Side chains at the interface of a minibinder and a hydrogenase maturation protease

The target is a bacterial hydrogenase maturation protease, or possibly one domain of it.

Target sequence: MANWLLELTTHGYLHMPAVLAERYFPSGVLVAFLRDNEIWLAPLRGPAAGGLLLKQRNARGDRSVLLSEVLPPPTPPGYRRAVWDEEHGVLRIARDPTLEHTS

The binder is a helical minibinder of 94 residues, which starts as: NKEEEEVTKREVKVLAIELRTLRKLVSDSDDLEELQDYGYMGLQMYKITIAVKKKAEAAGSEGMKEPVKKLKKLEKQFKELLKYIARKIKKAEQ

Here is the predicted structure of the unmutated complex.
């Protein structure tokens, strides 16, 4: 089970490396919700559902999605552990930032 | 149809929030790498806005008139934001 560290910015953008986005979110559209004190990201198959946009943010293909409508304030910025949940077909992201390697 | 109209209204709302947020990030940044990232994001949002607008125009329903009006405004606003980002990138390269 692969683990990632994903940055949530002060303005509510969740940054996602290109390889993660290409593997699990190929349509570039997703729905996000809170469950079990986690942020869950579920891929949508196409744009017809009006989901959140996973946008390219650099030439390397890294992506970003704005979660401000899902996250209640305050949600502190910082890096969060994320794991792909095969059973539910979602990316599960820890709601609280990791305390590891902040310096 | 009504379901299509509701999806388009959600897309308009998402794009409006994205514009407001990105505009603030660009305004607050003088970092070249950040500004370049914002340029990529803004360009993709601009292209998506045009695509959503064209889809809504093709639907042609009465319920699409207000979303189309909003999408035309968003398209112009994203275009202006891209110009602003380009100016800030040029300044940051000095």
């Amino acid at each position: 089970m692969a683990n990632w560290l994903l940055e949530l910015t002060t303005h509510g953008y969740l940054h996602m490396p290109a390889v993660l986005a290409e593997r699990y979110f190929p349509s570039g559209v997703l729905v996000a919700f809170l469950r079990d004190n986690e942020i869950w990201l579920a891929p949508l198959r196409g744009p017809a559902a009006g989901g959140l946009l996973l946008k390219q943010r650099n030439a390397r293909g890294d992506r970003s999605v704005l979660l401000s409508e899902v996250l209640p304030p305050p949600t502190p910025p910082g890096y969060r552990r994320a794991v792909w949940d095969e059973e539910h077909g979602v990316l599960r992201i820890a709601r609280d930032p990791t305390l590891e390697h902040t310096s | 149809n009504k379901e299509e109209e509701e999806v388009t209204k959600r897309e308009v709302k998402v794009l409006a929030i994205e514009l407001r947020t990105l505009r603030k990030l660009v305004s607050d940044s003088d970092d070249l790498e950040e500004l370049q990232d914002y340029g990529y994001m803004g360009l993709q949002m601009y292209k998506i806005t045009i695509a959503v607008k064209k889809k809504a125009e093709a639907a042609g329903s009465e319920g699409m008139k207000e979303p189309v009006k909003k999408l035309k405004k968003l398209e112009k606003q994203f275009k202006e934001l891209l110009k602003y980002i380009a100016r800030k990138i040029k300044k940051a390269e000095q």

The site on the target spans strands and loops. It includes H11 and Y13, a loop of small residues from P47 to G51, the leucines L53 and L66, the acidic E69, and a stretch carrying the basic K55, R57 and R63. The binder faces it with its first two helices.

Every structure and binding change here comes from a computer model's assessment of each variant's interface, not from measurement. Each trial makes one or more replacements in the reference, meaning the best design so far, and is compared with it.

1. What follows from changing E to Q at position 11, on the binder's first helix? Prediction: The variant is a far better predicted binder. The glutamate rests against target G50, and glutamine keeps that contact while adding a hydrogen bond to the backbone of target P47. An amide can donate to a backbone carbonyl, as a carboxylate cannot, which may explain the gain. Q11 is carried forward.

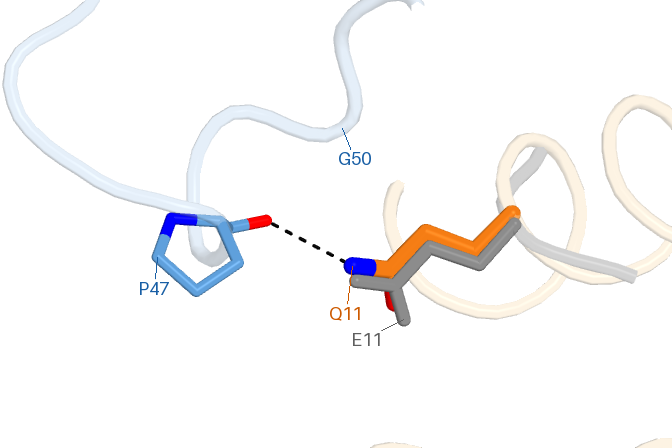
E to Q at position 11, with the old side chain in gray, the new one in orange, and target P47 and G50 in blue. The close-ups each come from a single predicted structure, whose polar contacts are dashed; only those that persist from model to model count as bonds in the text.

2. Farther along that helix, what about T to R at position 21? Prediction: The modelled interface deteriorates sharply. Threonine sits against target Y13 and L66. Arginine touches both and also reaches target H11, hydrogen bonding to its backbone. The added contacts do not explain the loss, though a long, charged side chain may be costly to fit beside this largely nonpolar patch. T21 stays.

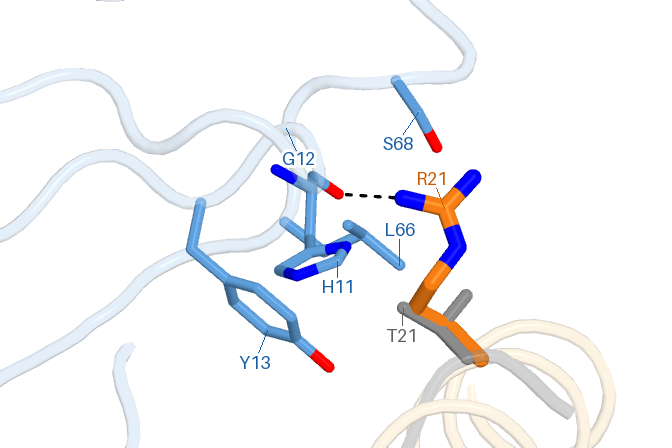
T to R at position 21, with target H11, Y13, L66 and S68.

3. On the second helix, how does Q to D at position 44 fare? Prediction: This replacement is predicted to boost binding. Like glutamine, aspartate lies against target K55 and hydrogen bonds to the backbone of Q56. It gives up some packing with Q56 but forms a salt bridge with target R63, so a negative charge seems to suit this basic stretch. D44 joins the reference.

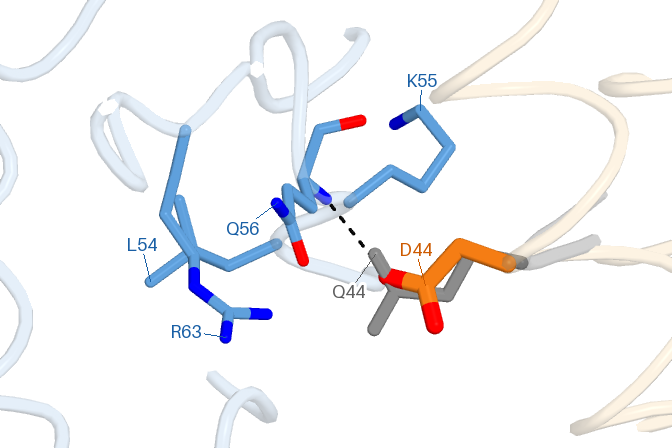
Q to D at position 44, with target L54, K55, Q56 and R63.

4. What if V to T at position 14 comes together with E to Q at position 18? Prediction: The pair underperforms badly in silico. In the reference, binder V14 meets target L53, while binder E18 lies against target L66 and forms a salt bridge with K55. The variant cannot be placed reliably on the target, so its contacts are unknown. Added polarity at 14, lost charge at 18, or both could be responsible. Neither is kept.

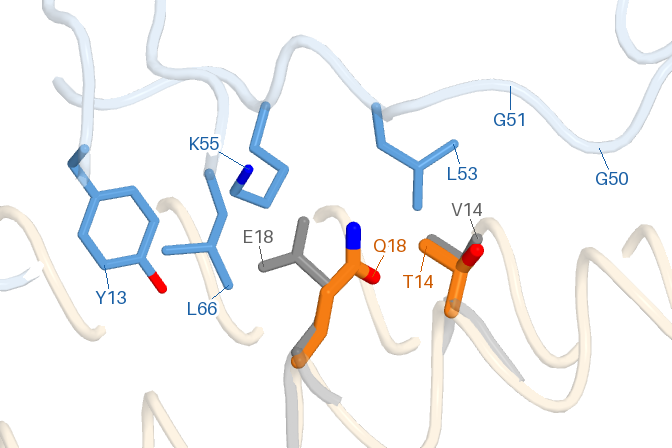
V to T at position 14 and E to Q at position 18, overlaid on the reference pose, with target Y13, L53, K55 and L66.

5. What does one more carbon do, in V to I at position 7? Prediction: Modelled binding is essentially unchanged. Valine rests on target A48, whereas isoleucine only grazes A48, A49 and G50. This loop of small residues appears to offer no pocket for the extra bulk, and the reference keeps valine.

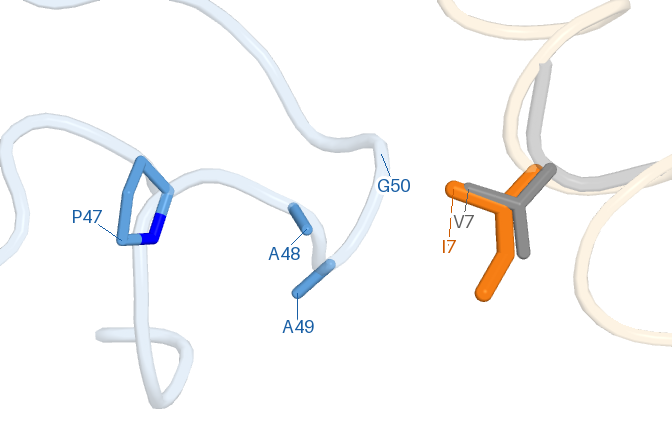
V to I at position 7, beside target P47 through G50.

6. How does the interface respond to Y to Q at position 40? Prediction: The result is a much poorer predicted binder. Tyrosine lies along the target loop from Q56 to A59. Glutamine still meets Q56, R57 and N58 but misses A59, and the backbone hydrogen bond between binder M41 and target Q56 disappears. The broad ring plausibly helps seat the helix against this loop. Y40 stays.

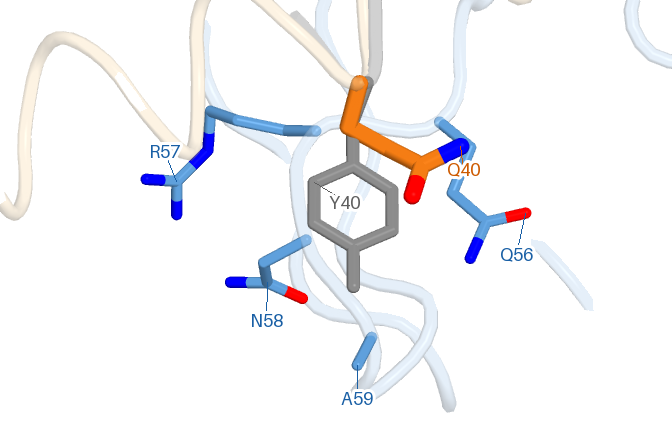
Y to Q at position 40, with target Q56, R57, N58 and A59.

7. What is the effect of L to K at position 25? Prediction: Lysine is disfavored by the calculation. Leucine contacts target H11 and Y13, while lysine hydrogen bonds to H11 and leaves Y13. Elsewhere, binder M41 gains a contact with target S64. A long, positively charged side chain may be a poor match for these rings even with a hydrogen bond, and the reference is unchanged.

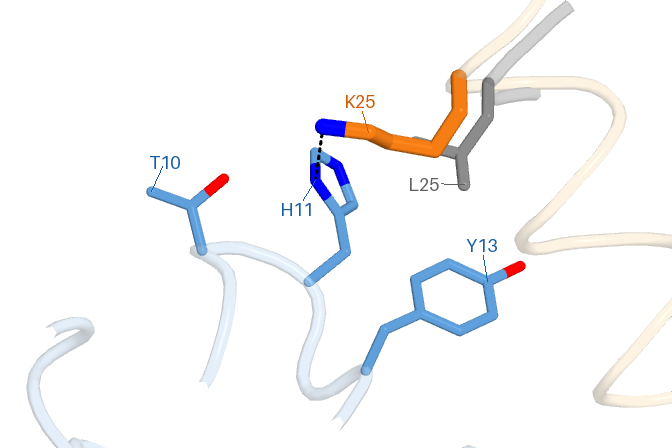
L to K at position 25, with target T10, H11 and Y13.

8. What happens with an aromatic replacement, V to Y at position 14? Prediction: The variant performs about as well as the reference in silico. Valine's contact with target L53 gives way to tyrosine's contacts with L52 and E69. There seems to be room for a ring, with one set of contacts roughly making up for the other. Valine remains.

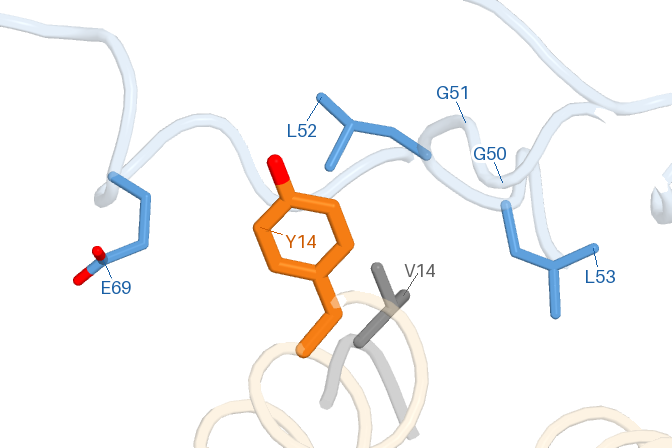
V to Y at position 14, with target L52, L53 and E69.

9. How about T to G at position 21 together with L to N at position 25? Prediction: The modelled interface holds about level. Where threonine meets target Y13 and L66, glycine only brushes Y13. Asparagine keeps leucine's contact with target H11 and hydrogen bonds to both H11 and Y13, and binder M41 picks up target S64. The new bonds may offset the lost packing, but the two effects cannot be separated. Neither replacement is adopted.

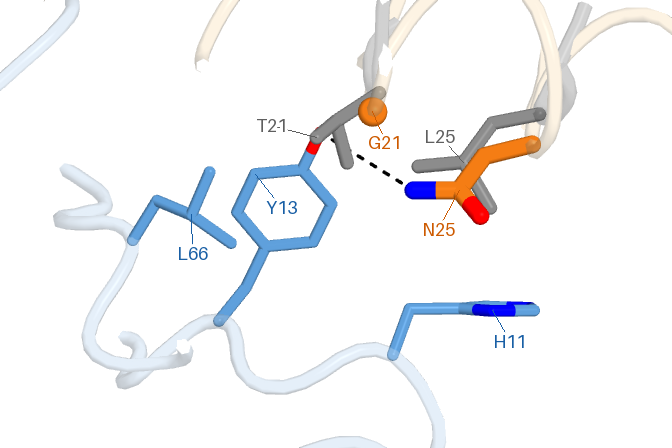
T to G at position 21 and L to N at position 25, with target H11, Y13 and L66.

10. What comes of Y to N at position 40? Prediction: It is predicted to diminish binding. Of tyrosine's partners from target Q56 to A59, asparagine retains only R57, with a hydrogen bond to its backbone. Binder D37 also stops packing against R57. Both amides tried here fall short of tyrosine, which suggests that the ring's broad coverage matters, although the contacts do not explain why asparagine costs less than glutamine. Y40 is retained.

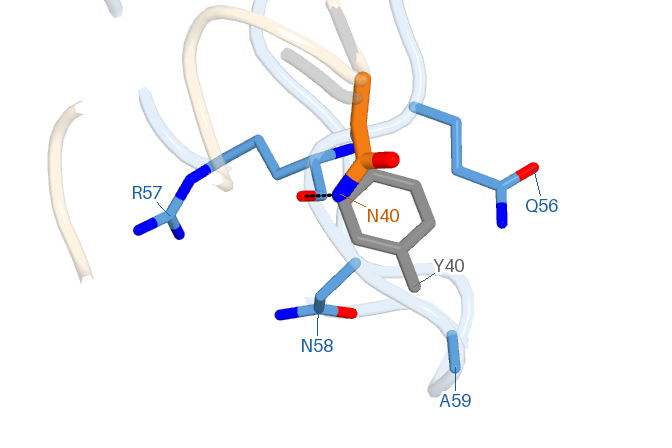
Y to N at position 40, beside target Q56 through A59.

11. Next door, what does M to E at position 41 do? Prediction: The variant is a poorer predicted binder. Methionine touches target Y13, K55 and R57. Glutamate keeps the latter two and the backbone bond to target Q56, and it adds a hydrogen bond to S64, but it loses Y13. Despite its basic neighbors, this spot probably prefers a nonpolar side chain, since taking a carboxylate out of water is costly. M41 stays.

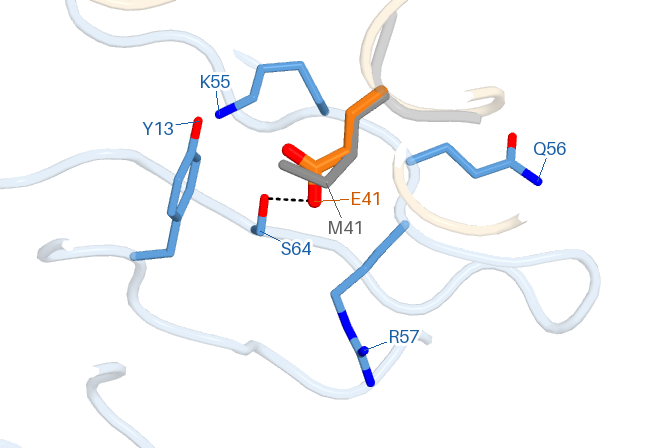
M to E at position 41, with target Y13, K55, Q56, R57 and S64.

12. One turn along, how does M to L at position 45 compare? Prediction: Leucine outperforms methionine in silico. Both lie against target K55, so the contacts do not explain the gain. One possibility is that leucine, being less flexible, gives up less freedom as it settles against the lysine's hydrocarbon chain. L45 is carried forward.

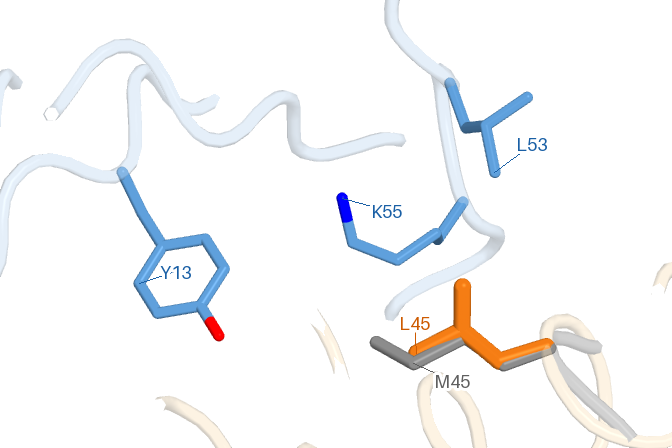
M to L at position 45, with target Y13, L53 and K55.

13. What results from E to Q at position 18 combined with D to Y at position 44? Prediction: The calculation strongly disfavors the pair. In the reference, binder E18 forms a salt bridge with target K55, and binder D44 with target R63. No dependable bound arrangement emerges for the variant. Removing both charges is a plausible cause, as is tyrosine's bulk, but neither replacement can be singled out. Both acids stay.

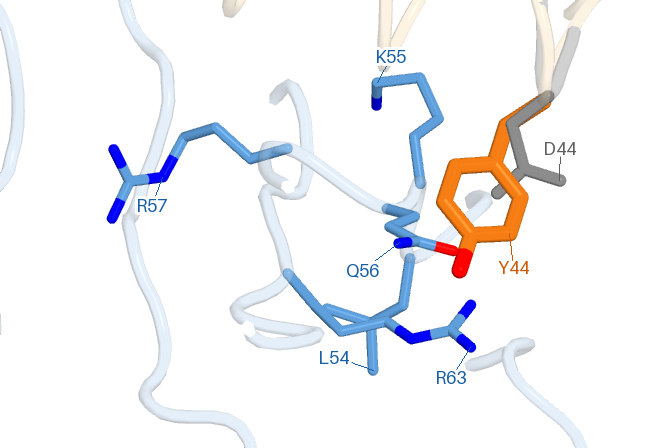
D to Y at position 44, overlaid on the reference pose, with target K55, Q56, R57 and R63.

14. And what of E to K at position 18, on its own? Prediction: This is predicted to diminish binding greatly. Glutamate lies against target K55 and L66, whereas the lysine variant has no trustworthy placement from which to read contacts. Attraction to K55 presumably turns into repulsion. This single replacement shows that position 18 is sensitive in its own right, though it does not reveal the cost of merely neutralizing it. E18 is kept.

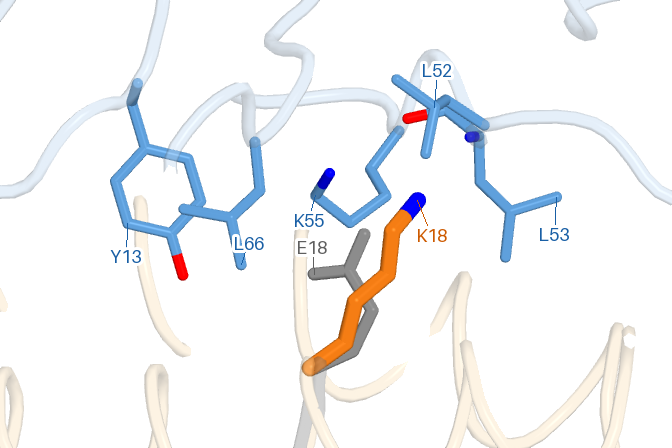
E to K at position 18, overlaid on the reference pose, with target Y13, L53, K55 and L66.

15. How does a longer acid fare, in D to E at position 44? Prediction: The calculation has no real preference. Glutamate reproduces aspartate's contact with target K55, its hydrogen bond to the Q56 backbone and its salt bridge with R63. Charge appears to count for more than exact length here. The reference retains D44.

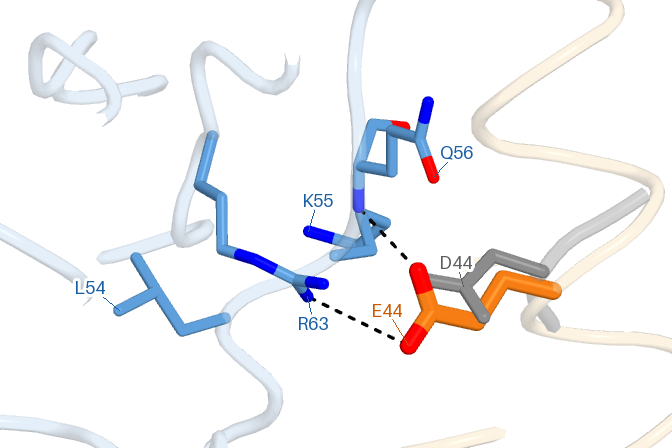
D to E at position 44, with target L54, K55, Q56 and R63.

16. Back on the first helix, what follows from R to N at position 10? Prediction: The variant is a comparable predicted binder. Arginine only skims target G50, while asparagine rests on A49 and hydrogen bonds to the G50 backbone. The new bond may simply replace one with water, leaving little net gain. Asparagine is not adopted.

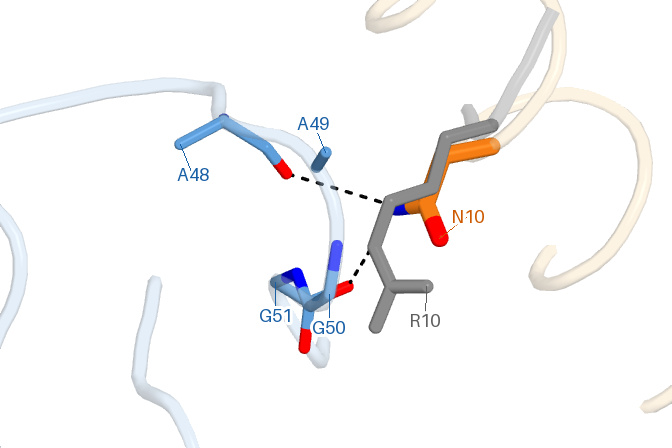
R to N at position 10, with target A48, A49, G50 and G51.

17. What happens with R to A at position 10 plus L to A at position 25? Prediction: The modelled interface improves. Binder A10 sits against target A49, in place of arginine's glancing touch on G50. Binder A25 keeps leucine's contact with target H11 but not Y13. Elsewhere, binder V7 reaches target P47, the backbone of binder L22 hydrogen bonds to target Y13, and binder D28 hydrogen bonds to target H11. Small, helix-favoring residues may let the helix settle closer, though neither can be credited alone. Both enter the reference.

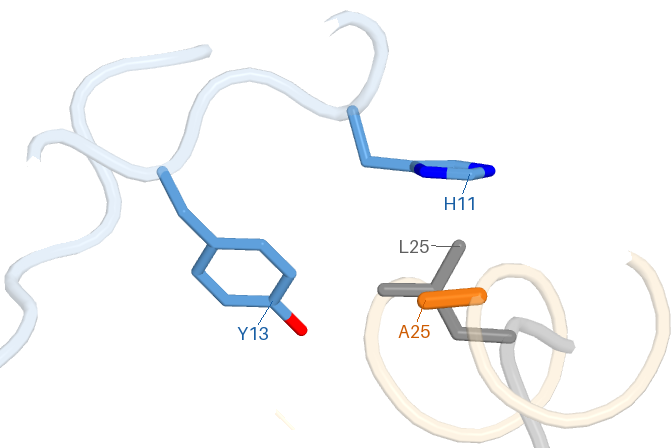
L to A at position 25, with target H11 and Y13.

18. What does S to T at position 61, in a binder loop, do? Prediction: Computed binding stays about the same. Neither serine nor threonine makes a lasting contact with the target, so the added methyl group probably has little to act on. S61 remains.

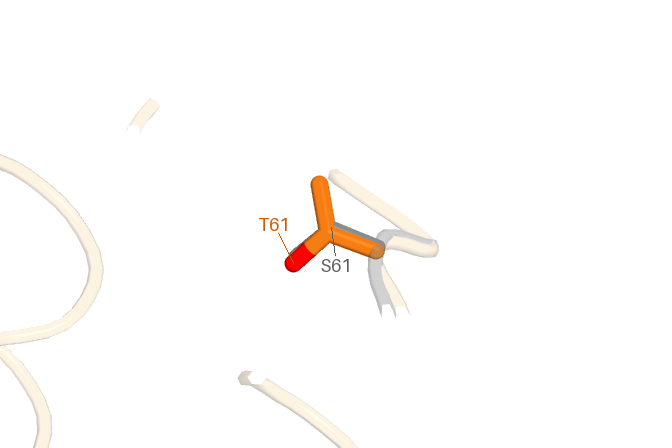
S to T at position 61, with no target residue near enough to be drawn.

The best design overall is the variant from trial 17, a far better predicted binder than the start. It carries A10, Q11, A25, D44 and L45.

Final sequence: NKEEEEVTKAQVKVLAIELRTLRKAVSDSDDLEELQDYGYMGLDLYKITIAVKKKAEAAGSEGMKEPVKKLKKLEKQFKELLKYIARKIKKAEQ

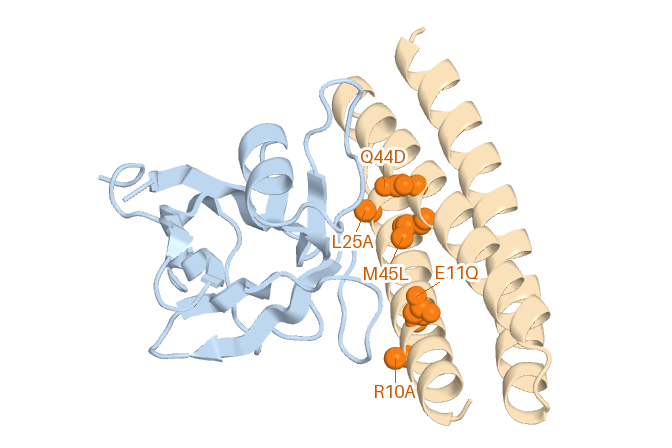
The final complex, with the target in pale blue, the binder in pale orange, and side chains that differ from the start as orange spheres.

What, then, does this target want from a binder? The predictions favor acids facing its basic stretch: glutamate at binder position 18 for target K55, and aspartate or glutamate at 44 for target R63. Binder D37 likewise pairs with target R57, though it is never varied. Around these charges they favor packing from tyrosine at 40 along the target's Q56 to A59 loop, methionine at 41 beside target Y13, and leucine at 45 against target K55.

On the binder's first helix, the predictions favor glutamine over glutamate at 11, although its bond to target P47 is not among the final design's contacts, and they favor alanines at 10 and 25 as a pair. Valine suffices at 7 and 14. They argue against a long, positive side chain at 18, 21 or 25, an amide in place of the ring at 40, and an acid at 41. Several of these disfavored replacements add a hydrogen bond, so any new bond has to be weighed against the packing it displaces and the charge it brings.